User: The target is a thioesterase from Gammaproteobacteria.

Target sequence: MKHEKVFPELCDGIEIKKDMCDYNGHMNVLFYFKIFIDNLETYYENELGFSKEYFSKGFSSFSLEDNIRYLKECKINQVVSTRFRLHSINKKLIHLVSIMINESNEVCSIYETVIAHIDMTKRKTVNMEGRFFENIKIICERHNETEINLPLKLSIKPVS

Starting minibinder: SRRDLLRRILRSLLKFFRSNGRLPRYTLRSTDDEITIRIRVRPFGSDPGIEYEIEITEKNGEIEVRIIYRLVN

The predicted pose of the binder on its target:
């Protein structure tokens, strides 16, 4: 319950399979990262607007920095899920925070990313404009109705 | 060893970033309670690529991976 308020967006549980693990049955650190990224893909497209249309207009959503903390082992046959929030936004950048949760409701891993809105012709970060920016800002405001409850490693200058 | 653990983690992450399978040059910093590996990877290729800086730190059994991406000319 506490995680749901701080990280309102939930991604479906994933059972940890043998091919995700080392010979001791512990999930490989690459698969933690892969699960976080794969779980965000549909959300980026459908809710944040990083769609085919967005890319066809010459934009890209480009990660500037990722941070992954590995707190608890995840083992074969266990189920993990992720939850996330848009923690902070400015006109150029989005700071997203995601947690990986086991069946005991314990945080096994924390993922943070700072994503830039890139003009691919100019090859630089540019302002998000109009309704595109305002829709993402509304999501971020909704996610921040509850204060973050863990220390963060990344930061951006928020919209004032 | 903790050094060997960090090397295995780095190799796994490099597979994800489509490295050529060789471990690029890296720096290692070690104290009594912390080991850090830092590596800079530049894609081999024709078009402007992405430079990766990967820092893996182990302290008190916790592992932190920091990845910085730069769009290069």

All structures and outcomes here come from comparing computed models, not from measurements.

The first design is L5W/I56L. Neither binder residue, Leu5 in helix 1 or Ile56 in strand 3, has a consistent target contact. Would the pair change binding?

Model: No, predicted binding is essentially the same, so the starting design remains the incumbent. Trp5 lies against target Tyr70, Leu71, Lys72 and Glu73, while Leu56 stays out of the interface. Binder Phe16 and Phe17 lose target Phe33, which may offset the new packing.

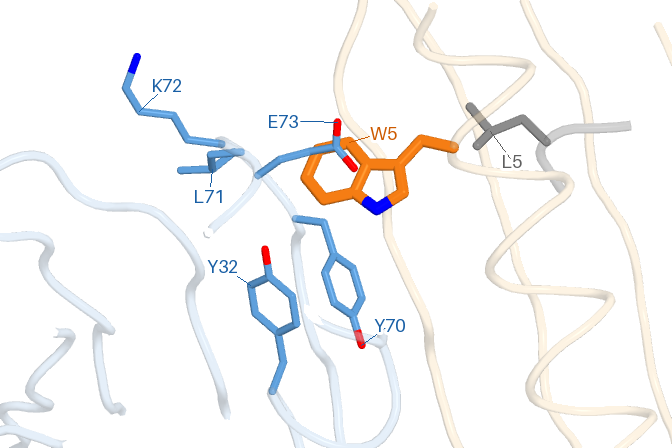
L5W near target Tyr32, Tyr70, Leu71, Lys72 and Glu73, with the old binder overlaid on the new pose, the old side chain gray, the new one orange and target residues blue. Each close-up shows one of several predicted models, with close polar atoms joined by dashes; the text counts only contacts that most of the models share.

User: Binder Pro48, in a loop, grazes target Arg123, and binder Leu71, in strand 4, rests on target Phe62 and Arg123. How does P48Y/L71Q affect the favorability of binding?

Model: It goes down in the prediction, and the incumbent stays. Neither new residue keeps a target contact. Replacing the leucine with polar glutamine plausibly removes useful hydrophobic packing, though losing the loop's proline could also matter.

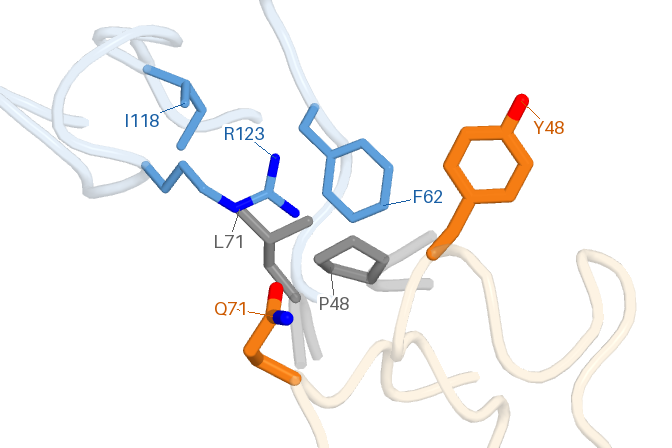
P48Y/L71Q with target Phe62, Ile118 and Arg123.

User: In the binder's helix, Ile9 touches target Val29, and Ser12 brushes target Asn28 and Leu30. On strand 4, Glu64 meets target Asn67, Arg69 and Lys153, with a hydrogen bond to Asn67 and a salt bridge to Lys153. Would I9M/S12Q/E64T be a gain or a loss?

Model: A predicted gain, making this the incumbent. Met9 keeps target Val29, which binder Leu13 now touches too. Gln12 sits against target Asn28 and Val29 and hydrogen-bonds to the Val29 backbone, while Thr64 retains only target Arg69. Glutamine's longer reach may outweigh the lost glutamate interactions, but no substitution is isolated.

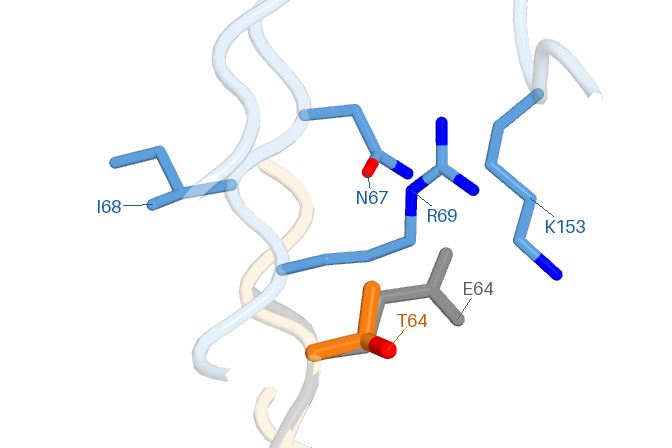
E64T with target Asn67, Ile68, Arg69 and Lys153.

User: Binder Glu62, in strand 4, lies against target Leu71. Does E62F reduce binding?

Model: Yes, it reduces predicted binding and is dropped. Phe62 touches the same leucine. Binder Met9 gains target Tyr70, but the helix loses contacts with target Val29 and Phe33, suggesting that the ring shifts the fit without finding a new partner.

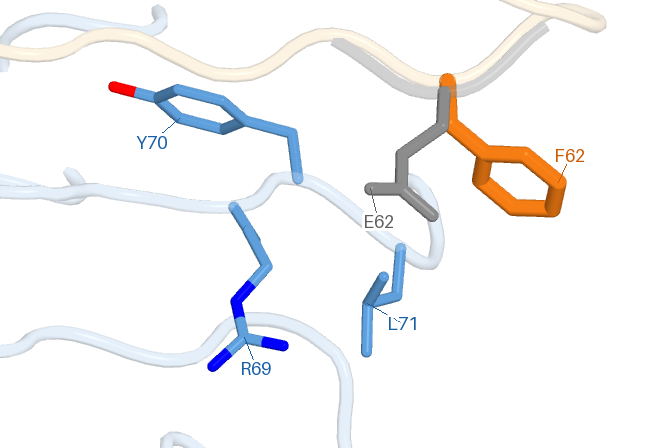
E62F with target Arg69, Tyr70 and Leu71.

User: Binder Leu5 and strand 2's Thr36 have no lasting target contact. Val65, in strand 4, pairs with the backbone of target Ile68 and touches target Tyr70. Up, down or flat: what does L5W/T36V/V65Q do to binding?

Model: Up, by prediction, and all three carry forward. Gln65 keeps the pairing, packs against target Ile68 and Tyr70, and hydrogen-bonds to Tyr70. Trp5 covers target Tyr70 through Glu73, while Val36 stays clear. Binder Arg2 bonds to the backbone of target Tyr70 and Leu71, and binder Arg8 forms a salt bridge with target Glu73, although contacts with target Phe33 disappear. Since L5W/I56L was neutral, Gln65 may be contributing, alone or with Trp5, but the credit cannot be divided.

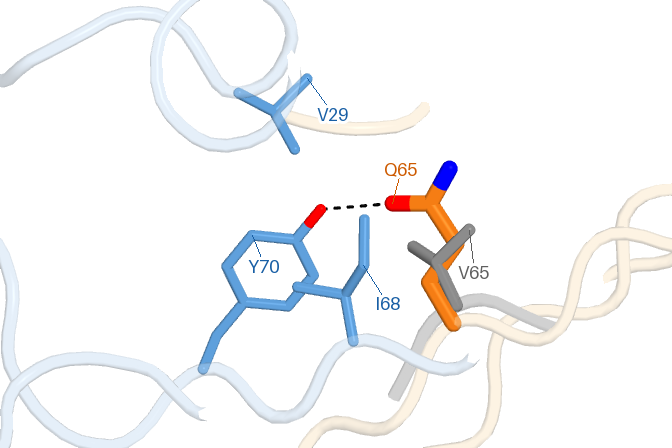
V65Q with target Val29, Ile68 and Tyr70.

User: Binder Met9 now touches target Val29 and Tyr70, Ile50 in strand 3 touches target Phe62, and binder Thr64 touches target Arg69. If the incumbent acquires M9Y/I50M/T64F, which way would binding move?

Model: Sharply downward, the model predicts, so the incumbent stands. Met50 and Phe64 keep the old partners, but Tyr9 loses target Tyr70. Binder Arg2 loses its hydrogen bonds and Trp5 leaves target Leu71. A bulky ring at position 9 may displace the helix, though the other substitutions could share the blame.

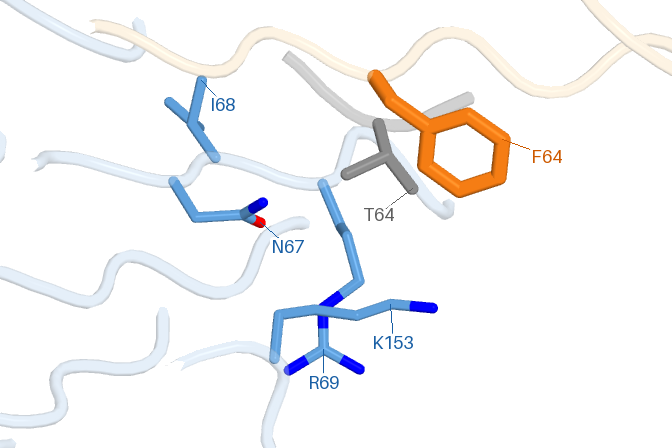
T64F with target Asn67, Ile68, Arg69 and Lys153.

User: Phe16, in the binder's helix, rests on target Leu30. Would F16Y bind any differently?

Model: No, essentially no differently in the prediction, and Phe16 stays. Tyr16 meets the same leucine, so the ring apparently does the same job with or without a hydroxyl.

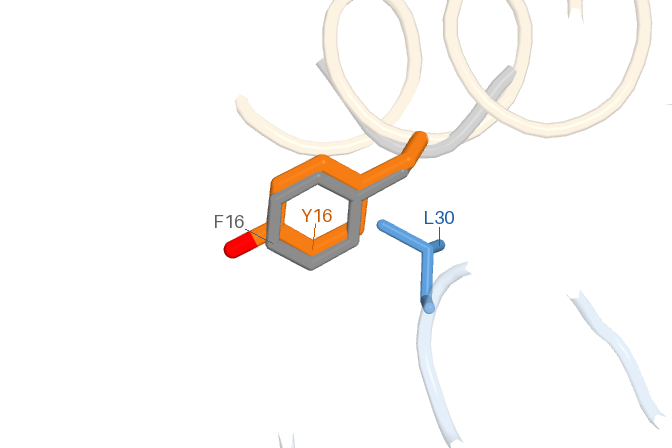
F16Y with target Leu30.

User: Binder Arg8 forms salt bridges with target Asp22 and Glu73, and Phe16 touches target Leu30. Tyr69, in strand 4, contacts target Phe62, Ser63 and Asp66, hydrogen-bonding to Asp66 and the Leu64 backbone. How does R8T/F16N/Y69E affect the favorability of binding?

Model: It is predicted to fall steeply, and the design is set aside. The model cannot place the binder reliably, so new contacts are unknown. Removing a positive charge and two aromatic rings, while putting a carboxylate near target Asp66, could all contribute.

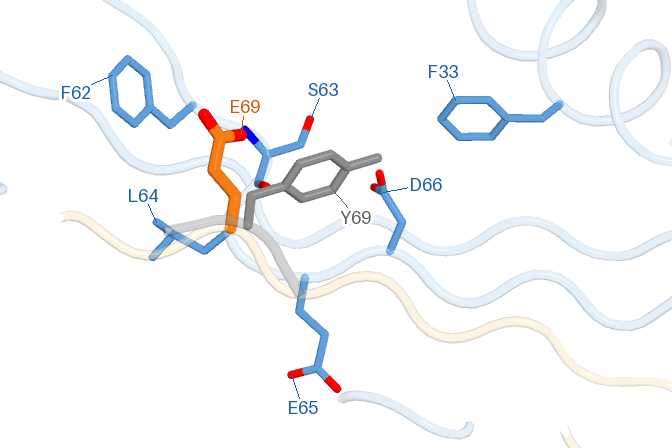
Y69E with target Phe33, Phe62, Ser63, Leu64, Glu65 and Asp66.

User: Binder Arg2 bonds to the backbone of target Tyr70 and Leu71. In strand 4, Gln65 engages target Ile68 and Tyr70, and Ile67 pairs with and packs against target Asp66. Is R2Y/Q65K/I67Y a gain or a loss?

Model: A large predicted loss, leaving the incumbent in place. No dependable binding arrangement emerges. Disrupting the hydrogen bonds around target Tyr70 is a plausible cause, as is crowding by Tyr67.

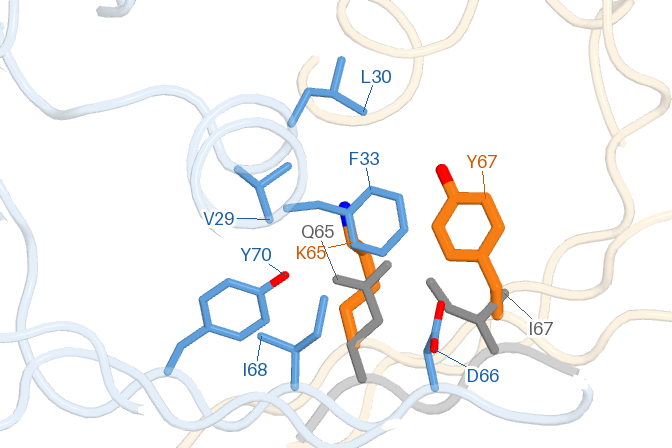
Q65K/I67Y overlaid on the earlier design's pose, with target Val29, Leu30, Phe33, Asp66, Ile68 and Tyr70.

User: Binder Phe44, in a loop, and Glu53, in strand 3, make no regular contact with the target. Does F44K/E53N reduce binding?

Model: No, it increases predicted binding and becomes the incumbent. Neither new residue engages the target, while binder Leu13 and Gln65 lose packing against target Leu30 and Ile68, respectively. The contacts do not explain this gain.

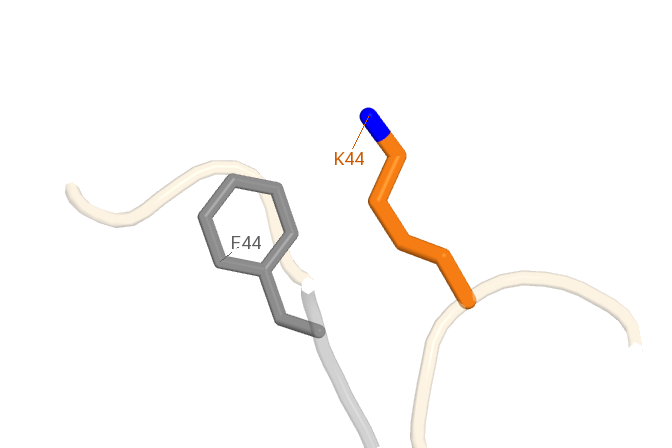
F44K with the old binder overlaid on the new pose and no target residue near enough to draw.

User: In strand 4, binder Arg66 forms a salt bridge with target Glu65, and Ile67 pairs with target Asp66. Up, down or flat for R66H/I67Y?

Model: Down, as modelled, so neither is kept. His66 hydrogen-bonds to target Glu65 and touches target Leu154. Tyr67 keeps its pairing and reaches target Phe33, but binder Trp5, Leu13 and Ile68 lose packing. Mostly neutral histidine probably suits the acidic partner less than arginine does, though the tyrosine may also disturb the fit.

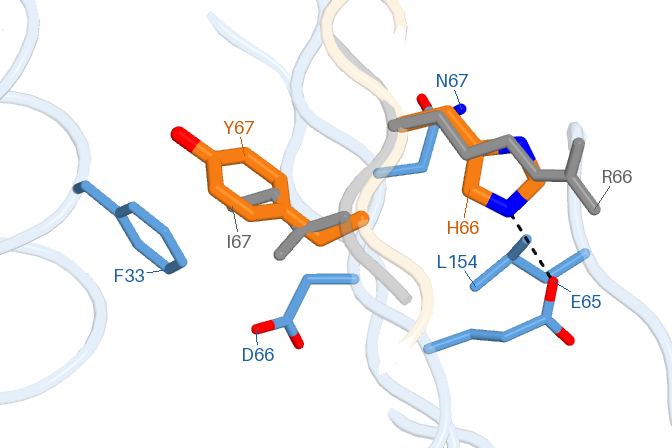
R66H/I67Y with target Phe33, Glu65, Asp66, Asn67 and Leu154.

User: Binder Leu71 sits against target Phe62. If the incumbent acquires L71M, where would binding move?

Model: Probably nowhere, as the prediction is flat, and the leucine stays. Met71 also covers target Phe62, suggesting that either hydrophobic side chain serves.

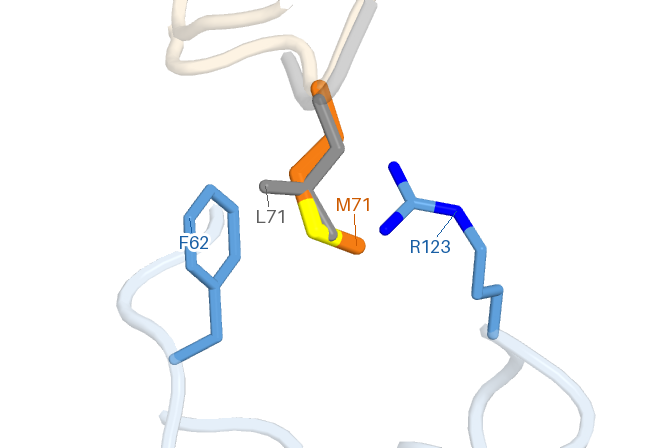
L71M with target Phe62 and Arg123.

User: Binder Met9 spans target Val29 and Tyr70. Would M9V bind any differently from the incumbent?

Model: Yes, it is expected to bind more weakly and is dropped. Val9 touches only target Val29. Binder Trp5 loses target Leu71 and Lys72, and binder Arg2 loses its bond to that leucine. Valine seems too short to reach Tyr70, letting the helix settle differently.

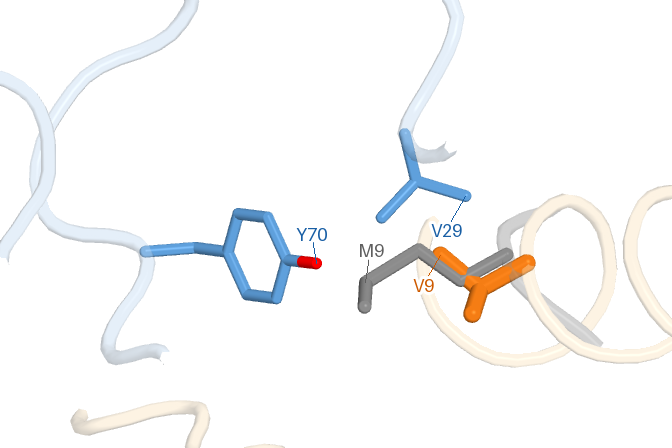
M9V with target Val29 and Tyr70.

User: How does M9I, replacing that same methionine between target Val29 and Tyr70, affect the favorability of binding?

Model: It is essentially unaffected in the model, so Met9 remains. Ile9 reaches both target residues, and the other contacts hold. One more carbon than valine appears to be enough.

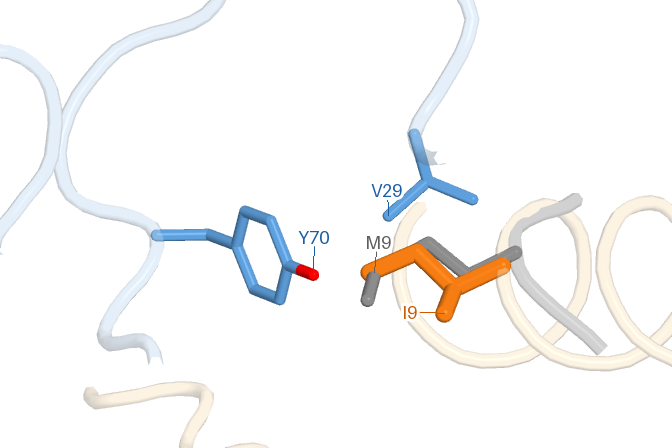
M9I with target Val29 and Tyr70.

User: Leu10, in the binder's helix, has no persistent target contact. Would L10F be a gain or a loss?

Model: A computed gain, and it joins the incumbent. Phe10 does not engage the target either, although binder Gln65 regains packing against target Ile68. That also happens with the neutral L71M, so it hardly explains the result. Better packing within the binder is one possibility.

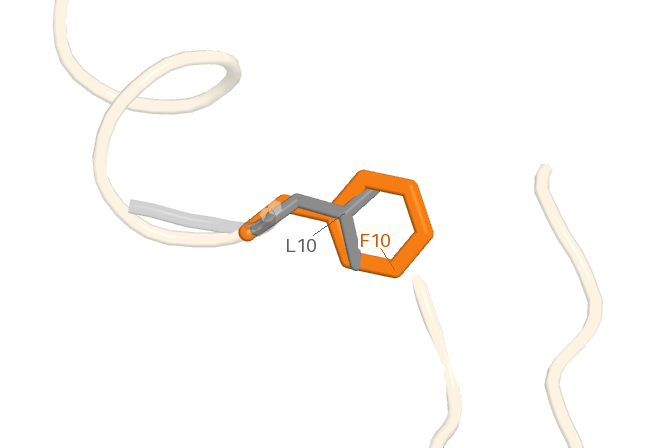
L10F, with no target residue near enough to draw.

User: Binder Met9 still touches target Val29 and Tyr70, and binder Glu62 now forms a salt bridge with target Lys153. Does M9L/E62R reduce binding?

Model: Yes, predicted binding drops greatly, and the incumbent stays. Leu9 keeps only target Val29, and Arg62 touches target Leu71 instead of forming the salt bridge. Binder Arg2 and Trp5 lose contacts along target Tyr70 to Lys72. Charge reversal near the lysine and leucine's different branching could each be responsible.

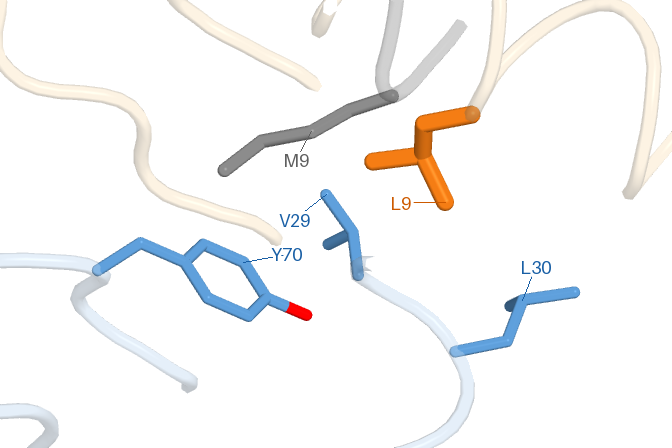
M9L with target Val29, Leu30 and Tyr70.

User: Binder Ile63, in strand 4, pairs with and packs against target Tyr70. Binder Met9 touches target Val29 and Tyr70, and binder Leu71 touches target Phe62. Up, down or flat for M9W/I63E/L71W?

Model: Far down in the prediction, so none is kept. The binder's placement is too uncertain to assign contacts. The tryptophans may be too bulky, and glutamate may put a charge where hydrophobic packing is needed.

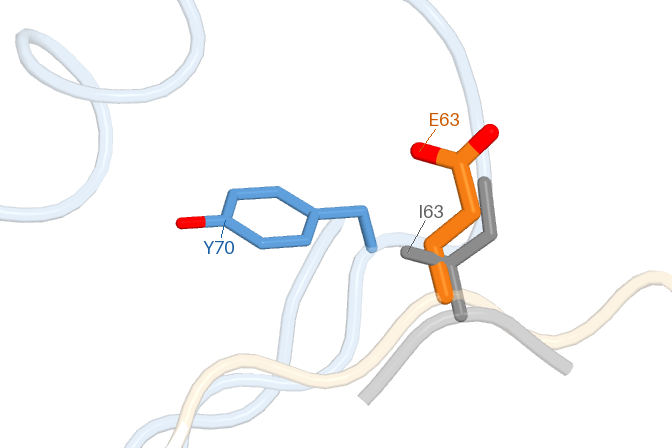
I63E with target Tyr70.

User: Which design comes out best overall?

Model: The one carrying L5W/I9M/L10F/S12Q/T36V/F44K/E53N/E64T/V65Q. It is predicted to bind far better than the start, with a confidently modelled interface.

Its sequence: SRRDWLRRMFRQLLKFFRSNGRLPRYTLRSTDDEIVIRIRVRPKGSDPGIEYNIEITEKNGEITQRIIYRLVN

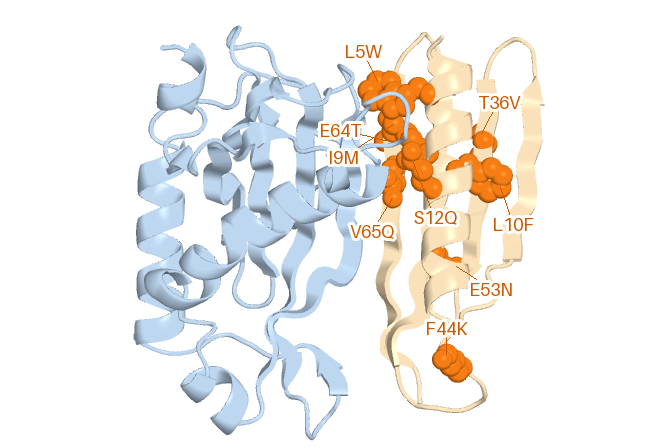
The whole final complex, with the target pale blue, the binder pale orange and side chains that differ from the start as orange spheres.

User: What does this target want from a binder?

Model: The predictions favor a strand that pairs with the target's own, joining binder positions 63, 65, 67 and 69 to the backbones of target Tyr70, Ile68, Asp66 and Leu64. The preferred side chains are isoleucine at 63 and 67, glutamine at 65 bonding to target Tyr70, and tyrosine at 69 bonding to target Asp66. Binder Glu62 and Arg66 complement target Lys153 and Glu65, and leucine or methionine at binder position 71 covers target Phe62.

On the helix, they favor methionine or isoleucine at 9, spanning target Val29 and Tyr70, glutamine at 12 reaching the Val29 backbone, and an aromatic ring at 16 against target Leu30. Binder Arg2, Trp5 and Arg8 hold the target's Tyr70 to Glu73 stretch. Positions outside the interface matter too, as L10F and F44K/E53N show.

They disfavor valine at binder position 9 and phenylalanine at 62. With less certainty, because these substitutions come in combinations, they also disfavor leucine or large rings at 9, added charges at 63, 65 or 69, tyrosine at 67, glutamine at 71, and breaking the salt bridges at 62 and 66.